The binding site on this DUF1883 domain-containing protein from Alphaproteobacteria posed a mixed chemical problem. Its strands and loops placed greasy side chains beside arginines and exposed backbone, so a binder had to cover nonpolar surface while finding partners for the polar groups it buried. The structures here were all predictions, and every effect on binding was computed from them rather than measured.

Target sequence: MVTFIHDRQFLNRGDVVIVECDHQCNVRVMDDHNFEKFKQGVQHRYYGGFYRILPARIVIPNSGYWNSTLDLGSRHAHVRHAVRYLKSSHVTAA

Starting nanobody: QVQLQESGGGLVQAGGSLRLSCAASGSTFKPVIMGWYRQAPGKQRELLASIFSDGRTDYADSVKDRFTISRDNAKNTVYLQINSLKPEDTAVYYCNSILVGRDGGQTEYWGQGTQVTVSS

Here is the predicted structure of the unmutated complex.
Amino acid sequence: MVTFIHDRQFLNRGDVVIVECDHQCNVRVMDDHNFEKFKQGVQHRYYGGFYRILPARIVIPNSGYWNSTLDLGSRHAHVRHAVRYLKSSHVTAA
Amino acid sequence: QVQLQESGGGLVQAGGSLRLSCAASGSTFKPVIMGWYRQAPGKQRELLASIFSDGRTDYADSVKDRFTISRDNAKNTVYLQINSLKPEDTAVYYCNSILVGRDGGQTEYWGQGTQVTVSS
């Protein structure tokens, strides 16, 4: 089982998730449906991936609730981390 | 297929200023975000500033009062004005861009970096 950091937030299209971590890590941004699949360990869609260079910036493709997760794979370690959000001043129709 | 080229780095005395440029080329250059990172010897790369396609900006607290990011869409160029330079600002400065496709997937591009060296 993979331990992960998780934050759920309503975000608009064009908002940006900024993930800080002092270690290279997996960052996934998922809608609620895919987050449930992620927790179940099955195939799911996400934005992001593995980041060797942090902070990561991940752009929200559609308005809705989004789940940002951060994990080190099977590695257990204390890391400094933060998830924050930059709101776009520009919202376009989907 | 986007290429980023930084310029404007060099040697400068403490208290001085530099304007870094990042010229972008590619067939469909319309990034959602551009930004500047830096990496000093022995340290992790750090995000300094971001600029969105709508012109909104975000800065790291450490540089917020001395650095300014700006964008010239006609030239596909992003700038970083770095003022009141200190020896601790010595680093390689990297330009970065994020493009987002129609499916929401994103691609991140990095420049090669430009050296800024601040002497006291």
């Amino acid at each position: 089982m993979v331990t992960f950091i998780h934050d759920r937030q309503f975000l608009n299209r064009g908002d940006v998730v900024i993930v800080e971590c002092d270690h290279q890590c997996n960052v996934r941004v998922m809608d609620d449906h895919n987050f449930e699949k992620f927790k179940q360990g099955v195939q799911h869609r996400y934005y992001g991936g593995f980041y060797r260079i942090l902070p990561a910036r991940i752009v929200i493709p559609n308005s809705g609730y989004w789940n940002s997760t951060l994990d080190l794979g099977s590695r257990h370690a204390h890391v400094r981390h933060a998830v924050r959000y930059l709101k776009s001043s520009h919202v376009t129709a989907a | 297929q986007v290429q980023l080229q930084e310029s404007g780095g060099g040697l400068v005395q403490a208290g001085g200023s530099l304007r870094l440029s990042c010229a972008a080329s590619g067939s469909t250059f319309k990034p959602v975000i551009m930004g500047w990172y830096r990496q000093a010897p022995g340290k992790q790369r750090e995000l300094l500033a971001s600029i969105f396609s709508d012109g909104r900006t975000d800065y790291a607290d450490s540089v917020k009062d001395r650095f300014t990011i700006s964008r010239d869409n006609a030239k596909n160029t992003v700038y970083l004005q770095i003022n009141s330079l200190k020896p601790e600002d010595t680093a390689v400065y990297y330009c970065n861009s994020i493009l987002v496709g129609r499916d929401g997937g994103q691609t991140e591009y990095w420049g090669q970096g430009t050296q800024v060296t601040v002497s006291s």

Numbering runs sequentially along each chain, not by an antibody scheme. Mutations always refer to the binder, and each mutant was made from and compared with the working design, the best so far.

In the starting model, binder S50, N96 and I98 surrounded target R57, while binder V32, I33 and V100 covered target V59. The binder's CDR2 loop reached the target's C-terminal stretch.

## Mutant 1: CDR3

With N96→Q/G104→L/G105→Y applied, binding was predicted to weaken. Q96 kept the hydrogen bond to target R57 and L104 settled against target Y47, but Y105 only grazed target Y46. Elsewhere, binder I33 left target V16, and binder Y37 lost its hold on target P55 and R57, perhaps outweighing the new packing.

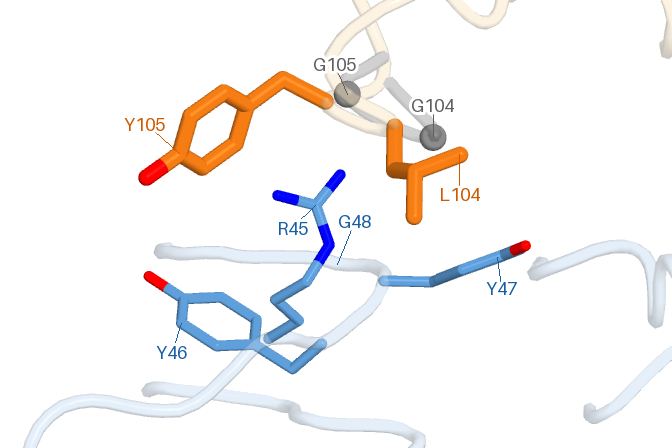
G104→L/G105→Y near target Y46 and Y47, with the old binder laid onto the new pose; old side chains are gray, new ones orange and target residues blue. Here and below, any dashes link polar atoms that lie close in one sampled model; the text follows the consensus of the predictions, so the two can differ.

## Mutant 2: CDR2

F52→Y/D54→E/D58→P was a neutral change for predicted binding, and was not kept. Y52 still covered target V16 and L86, and E54 remained peripheral. P58 gave up the salt bridge to target R84, suggesting that this pair was dispensable or its loss was offset.

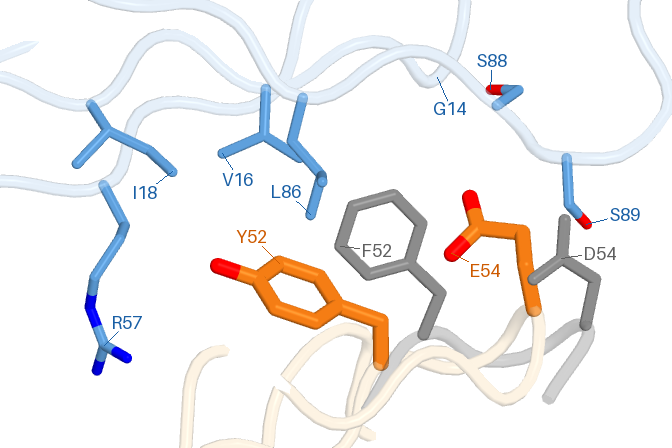
F52→Y/D54→E near target V16, L86 and S88.

## Mutant 3: position 100

With V100→A in place, the binder was expected to bind worse. Valine had rested on target V59, whereas alanine made no lasting contact, probably being too short to reach.

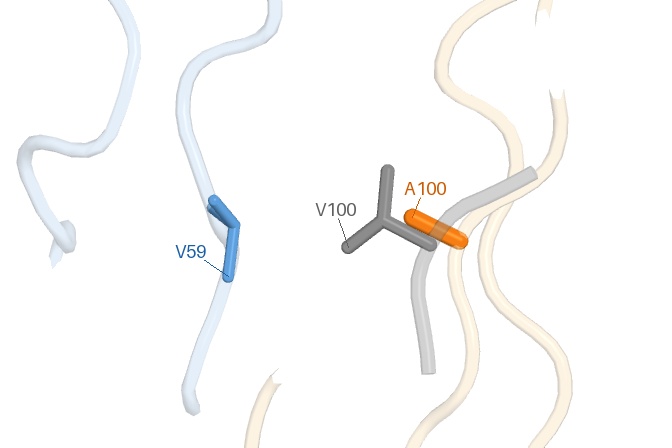
V100→A beside target V59.

## Mutant 4: position 56

Following R56→F, the modelled complex was far less stable, and no reliable binding arrangement emerged. Arginine had hydrogen-bonded to the backbone of target K87. A phenyl ring cannot donate such a bond, which may explain the loss.

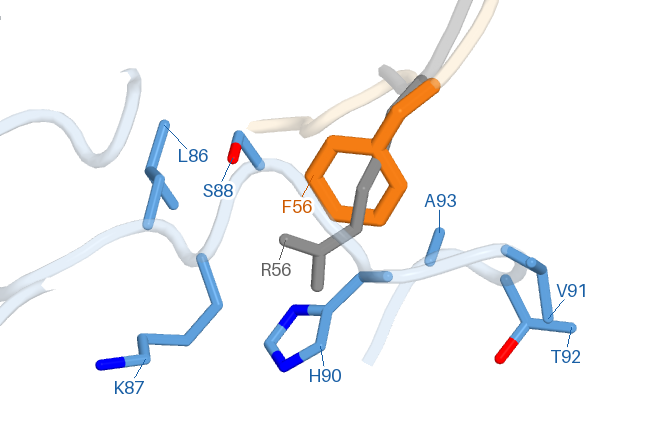
R56→F near target L86, K87 and S88.

## Mutant 5: CDR1 and CDR2

The binder with I33→V/G35→R/S50→D was predicted to bind far less avidly, and could not be placed with confidence. I33 had covered target V16, R57 and V59, and S50 had hydrogen-bonded to R57. An arginine at 35 might crowd and repel target R57, but no single mutation could be blamed.

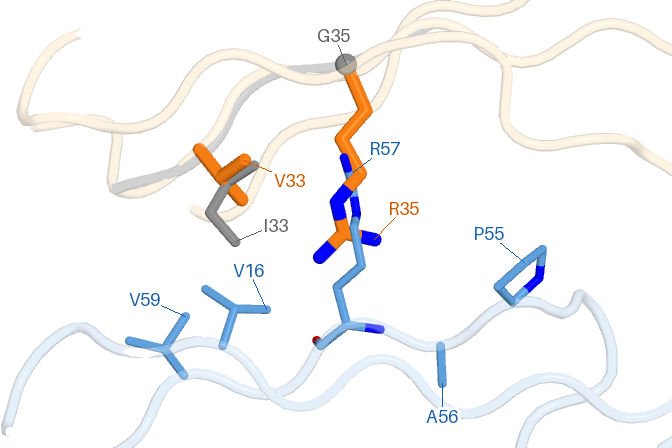
I33→V/G35→R near target V16, R57 and V59, laid onto the earlier design's pose.

## Mutant 6: CDR2

The S50→R/D54→S/R56→Y mutant engaged the target far less strongly in the prediction, again without a dependable pose. It replaced the serine that bonded to target R57 with a bulky like charge, and removed the arginine that held the backbone of target K87. Either could have been costly.

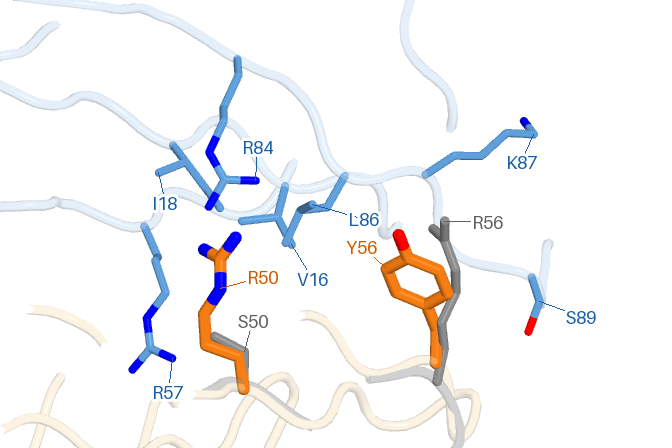
S50→R/R56→Y near target R57, L86 and K87, laid onto the earlier design's pose.

## Mutant 7: position 108

With E108→D applied, predicted binding was essentially unchanged, and glutamate stayed. It had only brushed target Y51 and R57, so the shorter aspartate, which made no stable contact, presumably had little to lose.

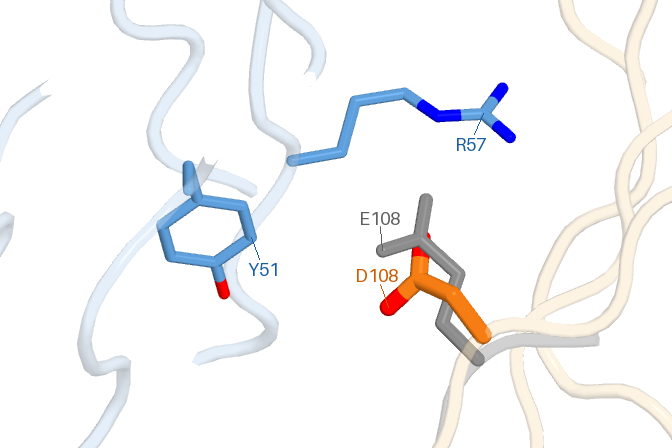
E108→D near target Y51 and R57.

## Mutant 8: position 52

F52→S was a setback for predicted binding. Phenylalanine had lain against target V16, L86 and S88, whereas serine scarcely reached L86. Binder D58 also slipped off that leucine, and binder Q44 left target D22. A small polar side chain seemed a poor cover for this greasy patch.

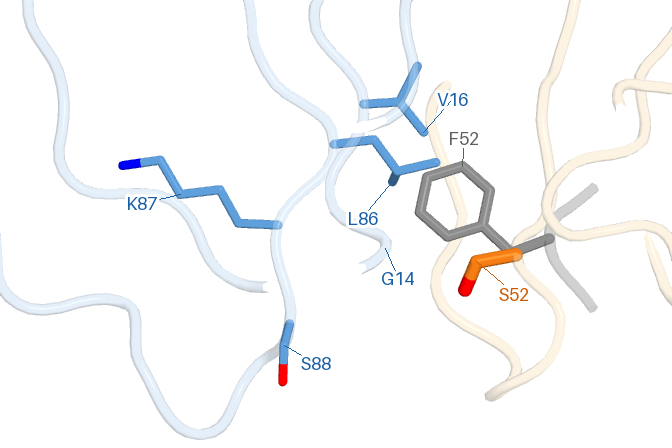
F52→S near target V16, L86 and S88.

## Mutant 9: position 105

With G105→F in place, the binder was expected to bind better, and this became the working design. Glycine had hardly touched target Y47, but phenylalanine packed against it. Burying aromatic surface probably more than paid for a hydrogen bond lost between binder Q44 and the backbone of target D22. Tyrosine had not made this contact in mutant 1, though its neighbor had changed too.

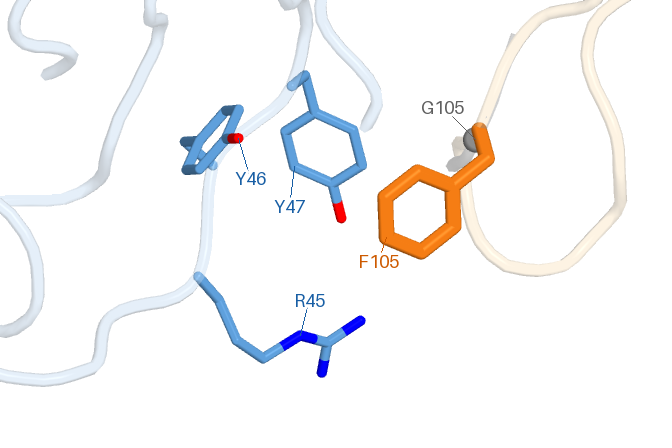
G105→F beside target R45, Y46 and Y47.

## Mutant 10: all three CDRs

Following I33→S/D54→P/I98→V, the modelled complex was far less stable, and the binder sat differently. S33 lost isoleucine's contacts with target V16, R57 and V59, P54 lost aspartate's with target H90, and V98 left target R57. Shrinking both isoleucines may have undermined the center of the interface.

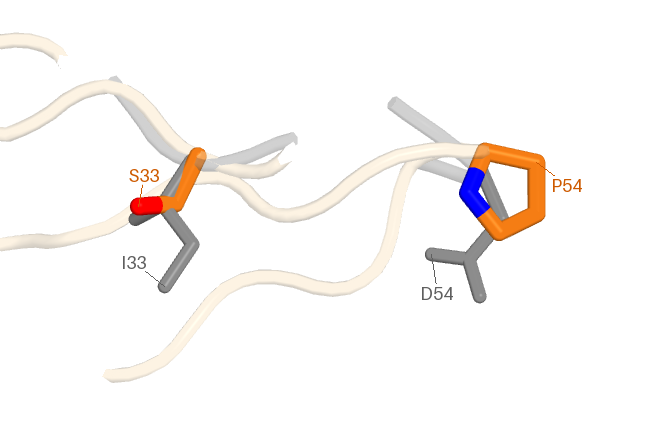
I33→S/D54→P, with the old binder laid onto the new pose and no target residue close enough to draw.

## Mutant 11: CDR1 and CDR2

The binder with I33→Q/R56→G/D58→E was predicted to bind far less avidly, with no trustworthy pose. R56 had been bonding to the backbone of target G14 and K87, which a glycine could not replace. The mutant also put a polar group where I33 had met the target's valines, and lengthened the acid facing target R84, so the causes were inseparable.

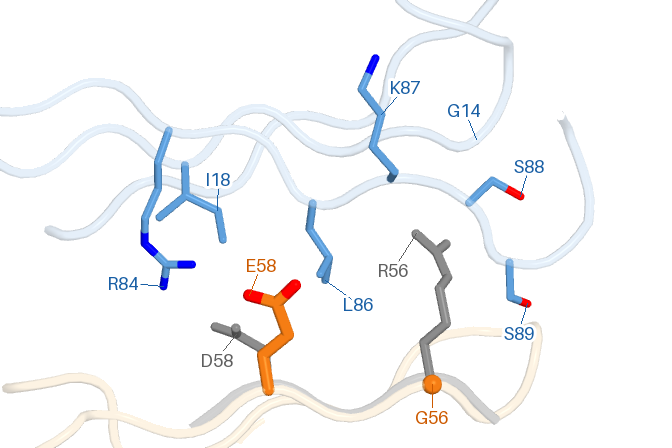
R56→G/D58→E near target G14, R84 and K87, laid onto the earlier design's pose.

## Mutant 12: CDR1 and CDR2

The T28→S/F29→R/F52→L mutant engaged the target more strongly in the prediction, and became the working design, retaining F105. Positions 28 and 29 made no sustained contact before or after. L52 kept hold of target L86 but let go of V16. Meanwhile, binder E108 formed a salt bridge with target R57, and binder Q44 regained its bond to target D22. A subtle repositioning may have helped, but no mutation could be credited alone.

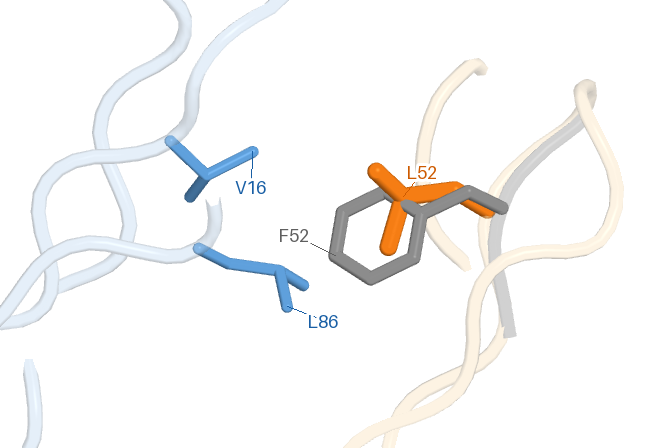
F52→L near target V16 and L86.

## Mutant 13: CDR2 and CDR3

With L52→Q/R56→E/D103→N applied, binding was predicted to weaken. Q52 traded packing on target L86 for a bond to the backbone of target G14. E56 lay against target S89 but lost arginine's bonds to the backbone of target G14, L86 and K87, plausibly because a carboxylate cannot donate to carbonyls. N103 preserved the backbone-mediated bond to target Y47.

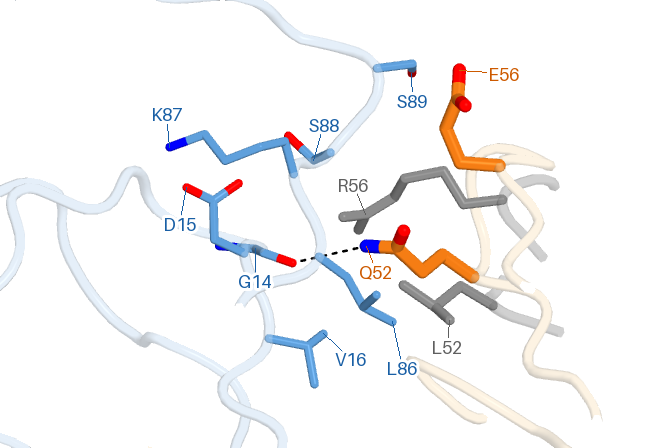
L52→Q/R56→E near target G14, L86 and S89.

## Mutant 14: all three CDRs

V32→A/R56→G/G104→R was a large setback for predicted binding. A32 still touched target V59, and R104 gained packing on target Y47 and P61 and a hydrogen bond to target N62. However, G56 lost all of arginine's contacts, the likeliest cause, and binder Y37 disengaged from target R57.

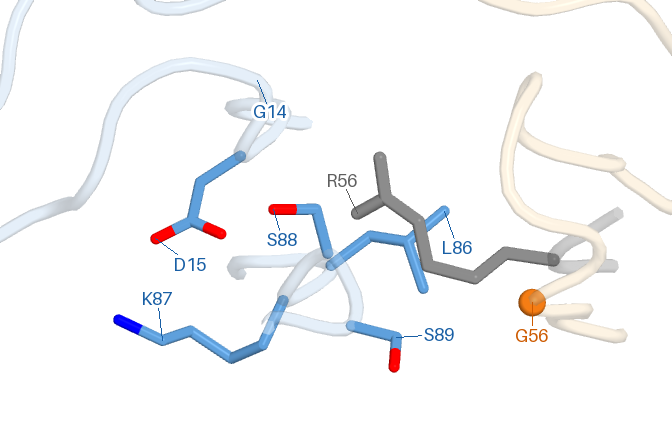
R56→G near target G14, L86 and K87.

## Mutant 15: position 52

With L52→G in place, the binder was expected to bind worse. Glycine abandoned target L86, and although binder R56 now packed there, binder I33 came away from target R57 and V59. As with serine, the site appeared to need more nonpolar bulk.

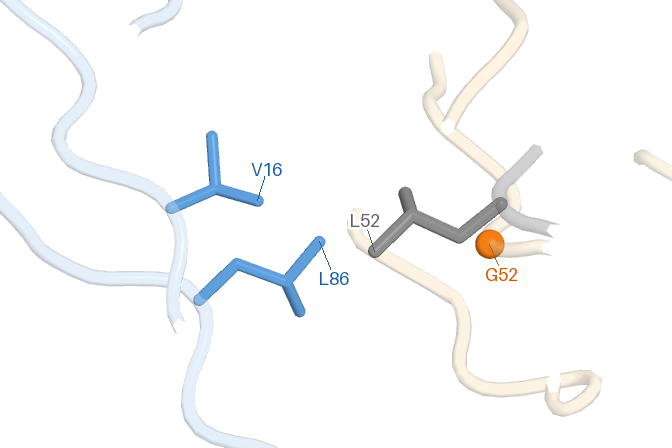
L52→G near target V16 and L86.

## Mutant 16: CDR2 and CDR3

Following R56→K/G104→K/F105→G, the modelled complex was far less stable. K56 kept the backbone bond to target K87 but not those to G14 and L86, suggesting that lysine could not match arginine's broad, branched tip. K104 lay on target Y47 and P61 but brought its charge near target R13. G105 surrendered the ring contact with Y47, and binder E108 lost its salt bridge. All may have contributed.

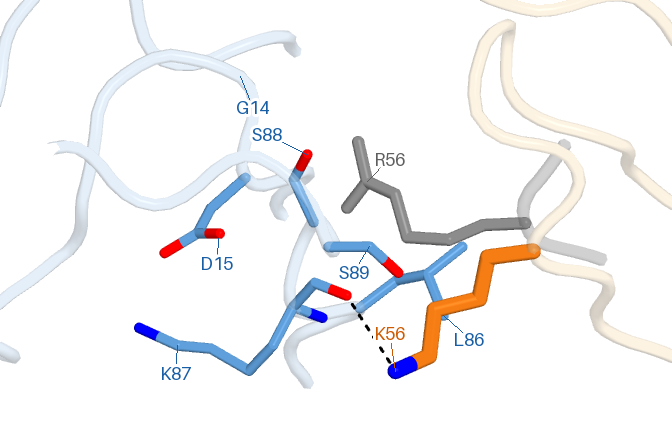
R56→K near target G14, L86 and K87.

## Mutant 17: CDR1 and CDR3

The binder with V32→L/G35→D/D103→F was predicted to bind far less avidly. L32 stayed on target V59, and D35 formed a salt bridge with target R57. Yet F103 lost the bond to target Y47, binder I33 left R57, and binder Y37 and Q44 released the target backbone. The new ion pair perhaps disturbed an already crowded site.

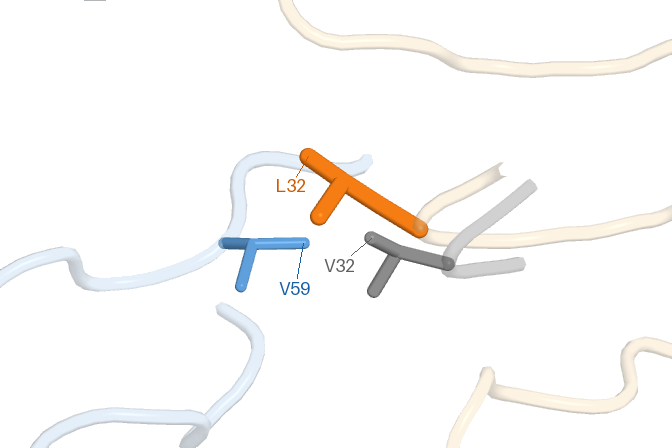
V32→L beside target V59.

## Mutant 18: position 106

The Q106→S mutant engaged the target less strongly in the prediction. Glutamine had hydrogen-bonded to the backbone of target R57 and V59, whereas serine only skimmed V59, apparently too short to bridge the gap. Binder Y37 and Q44 also lost their bonds to the target backbone.

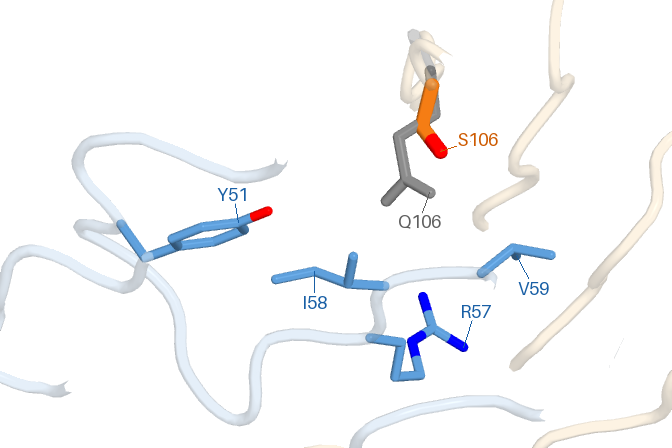
Q106→S near target R57, I58 and V59.

## What this target wanted

The best design overall was mutant 12, carrying T28→S/F29→R/F52→L/G105→F. It was predicted to bind far better than the starting nanobody, with a confidently modelled interface.

Final sequence: QVQLQESGGGLVQAGGSLRLSCAASGSSRKPVIMGWYRQAPGKQRELLASILSDGRTDYADSVKDRFTISRDNAKNTVYLQINSLKPEDTAVYYCNSILVGRDGFQTEYWGQGTQVTVSS

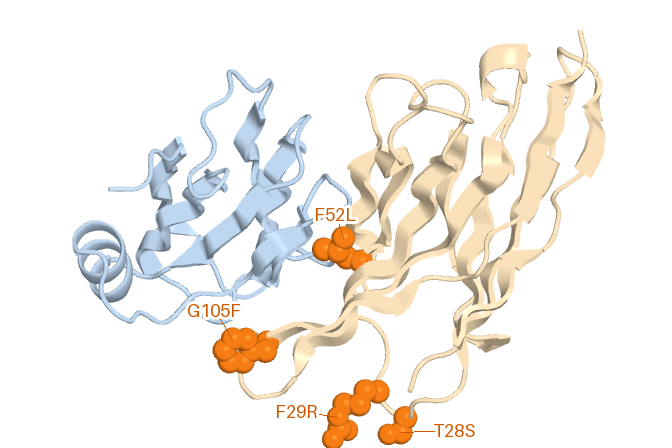
The final complex, with the target pale blue, the binder pale orange and side chains that differ from the start as orange spheres.

The predictions favored hydrogen-bond donors long enough to reach the target's backbone: arginine at binder position 56 and glutamine at 106. Every mutant lacking R56 fared worse, although only one changed it alone.

They also favored nonpolar cover: phenylalanine at binder position 105 on target Y47, leucine or an aromatic ring at 52 on target L86, and valine at 100, alongside V32 and I33, on target V59. Target R57 sat at the center, with binder Y37, S50, N96 and E108 as polar partners and I33, L47 and I98 as packing.

The changes to avoid were replacing R56, shortening the side chains at 52, 100 or 106, and, less certainly, altering I33 or adding charge at 35 or 50. A new contact was no guarantee of better predicted binding when established ones were lost with it.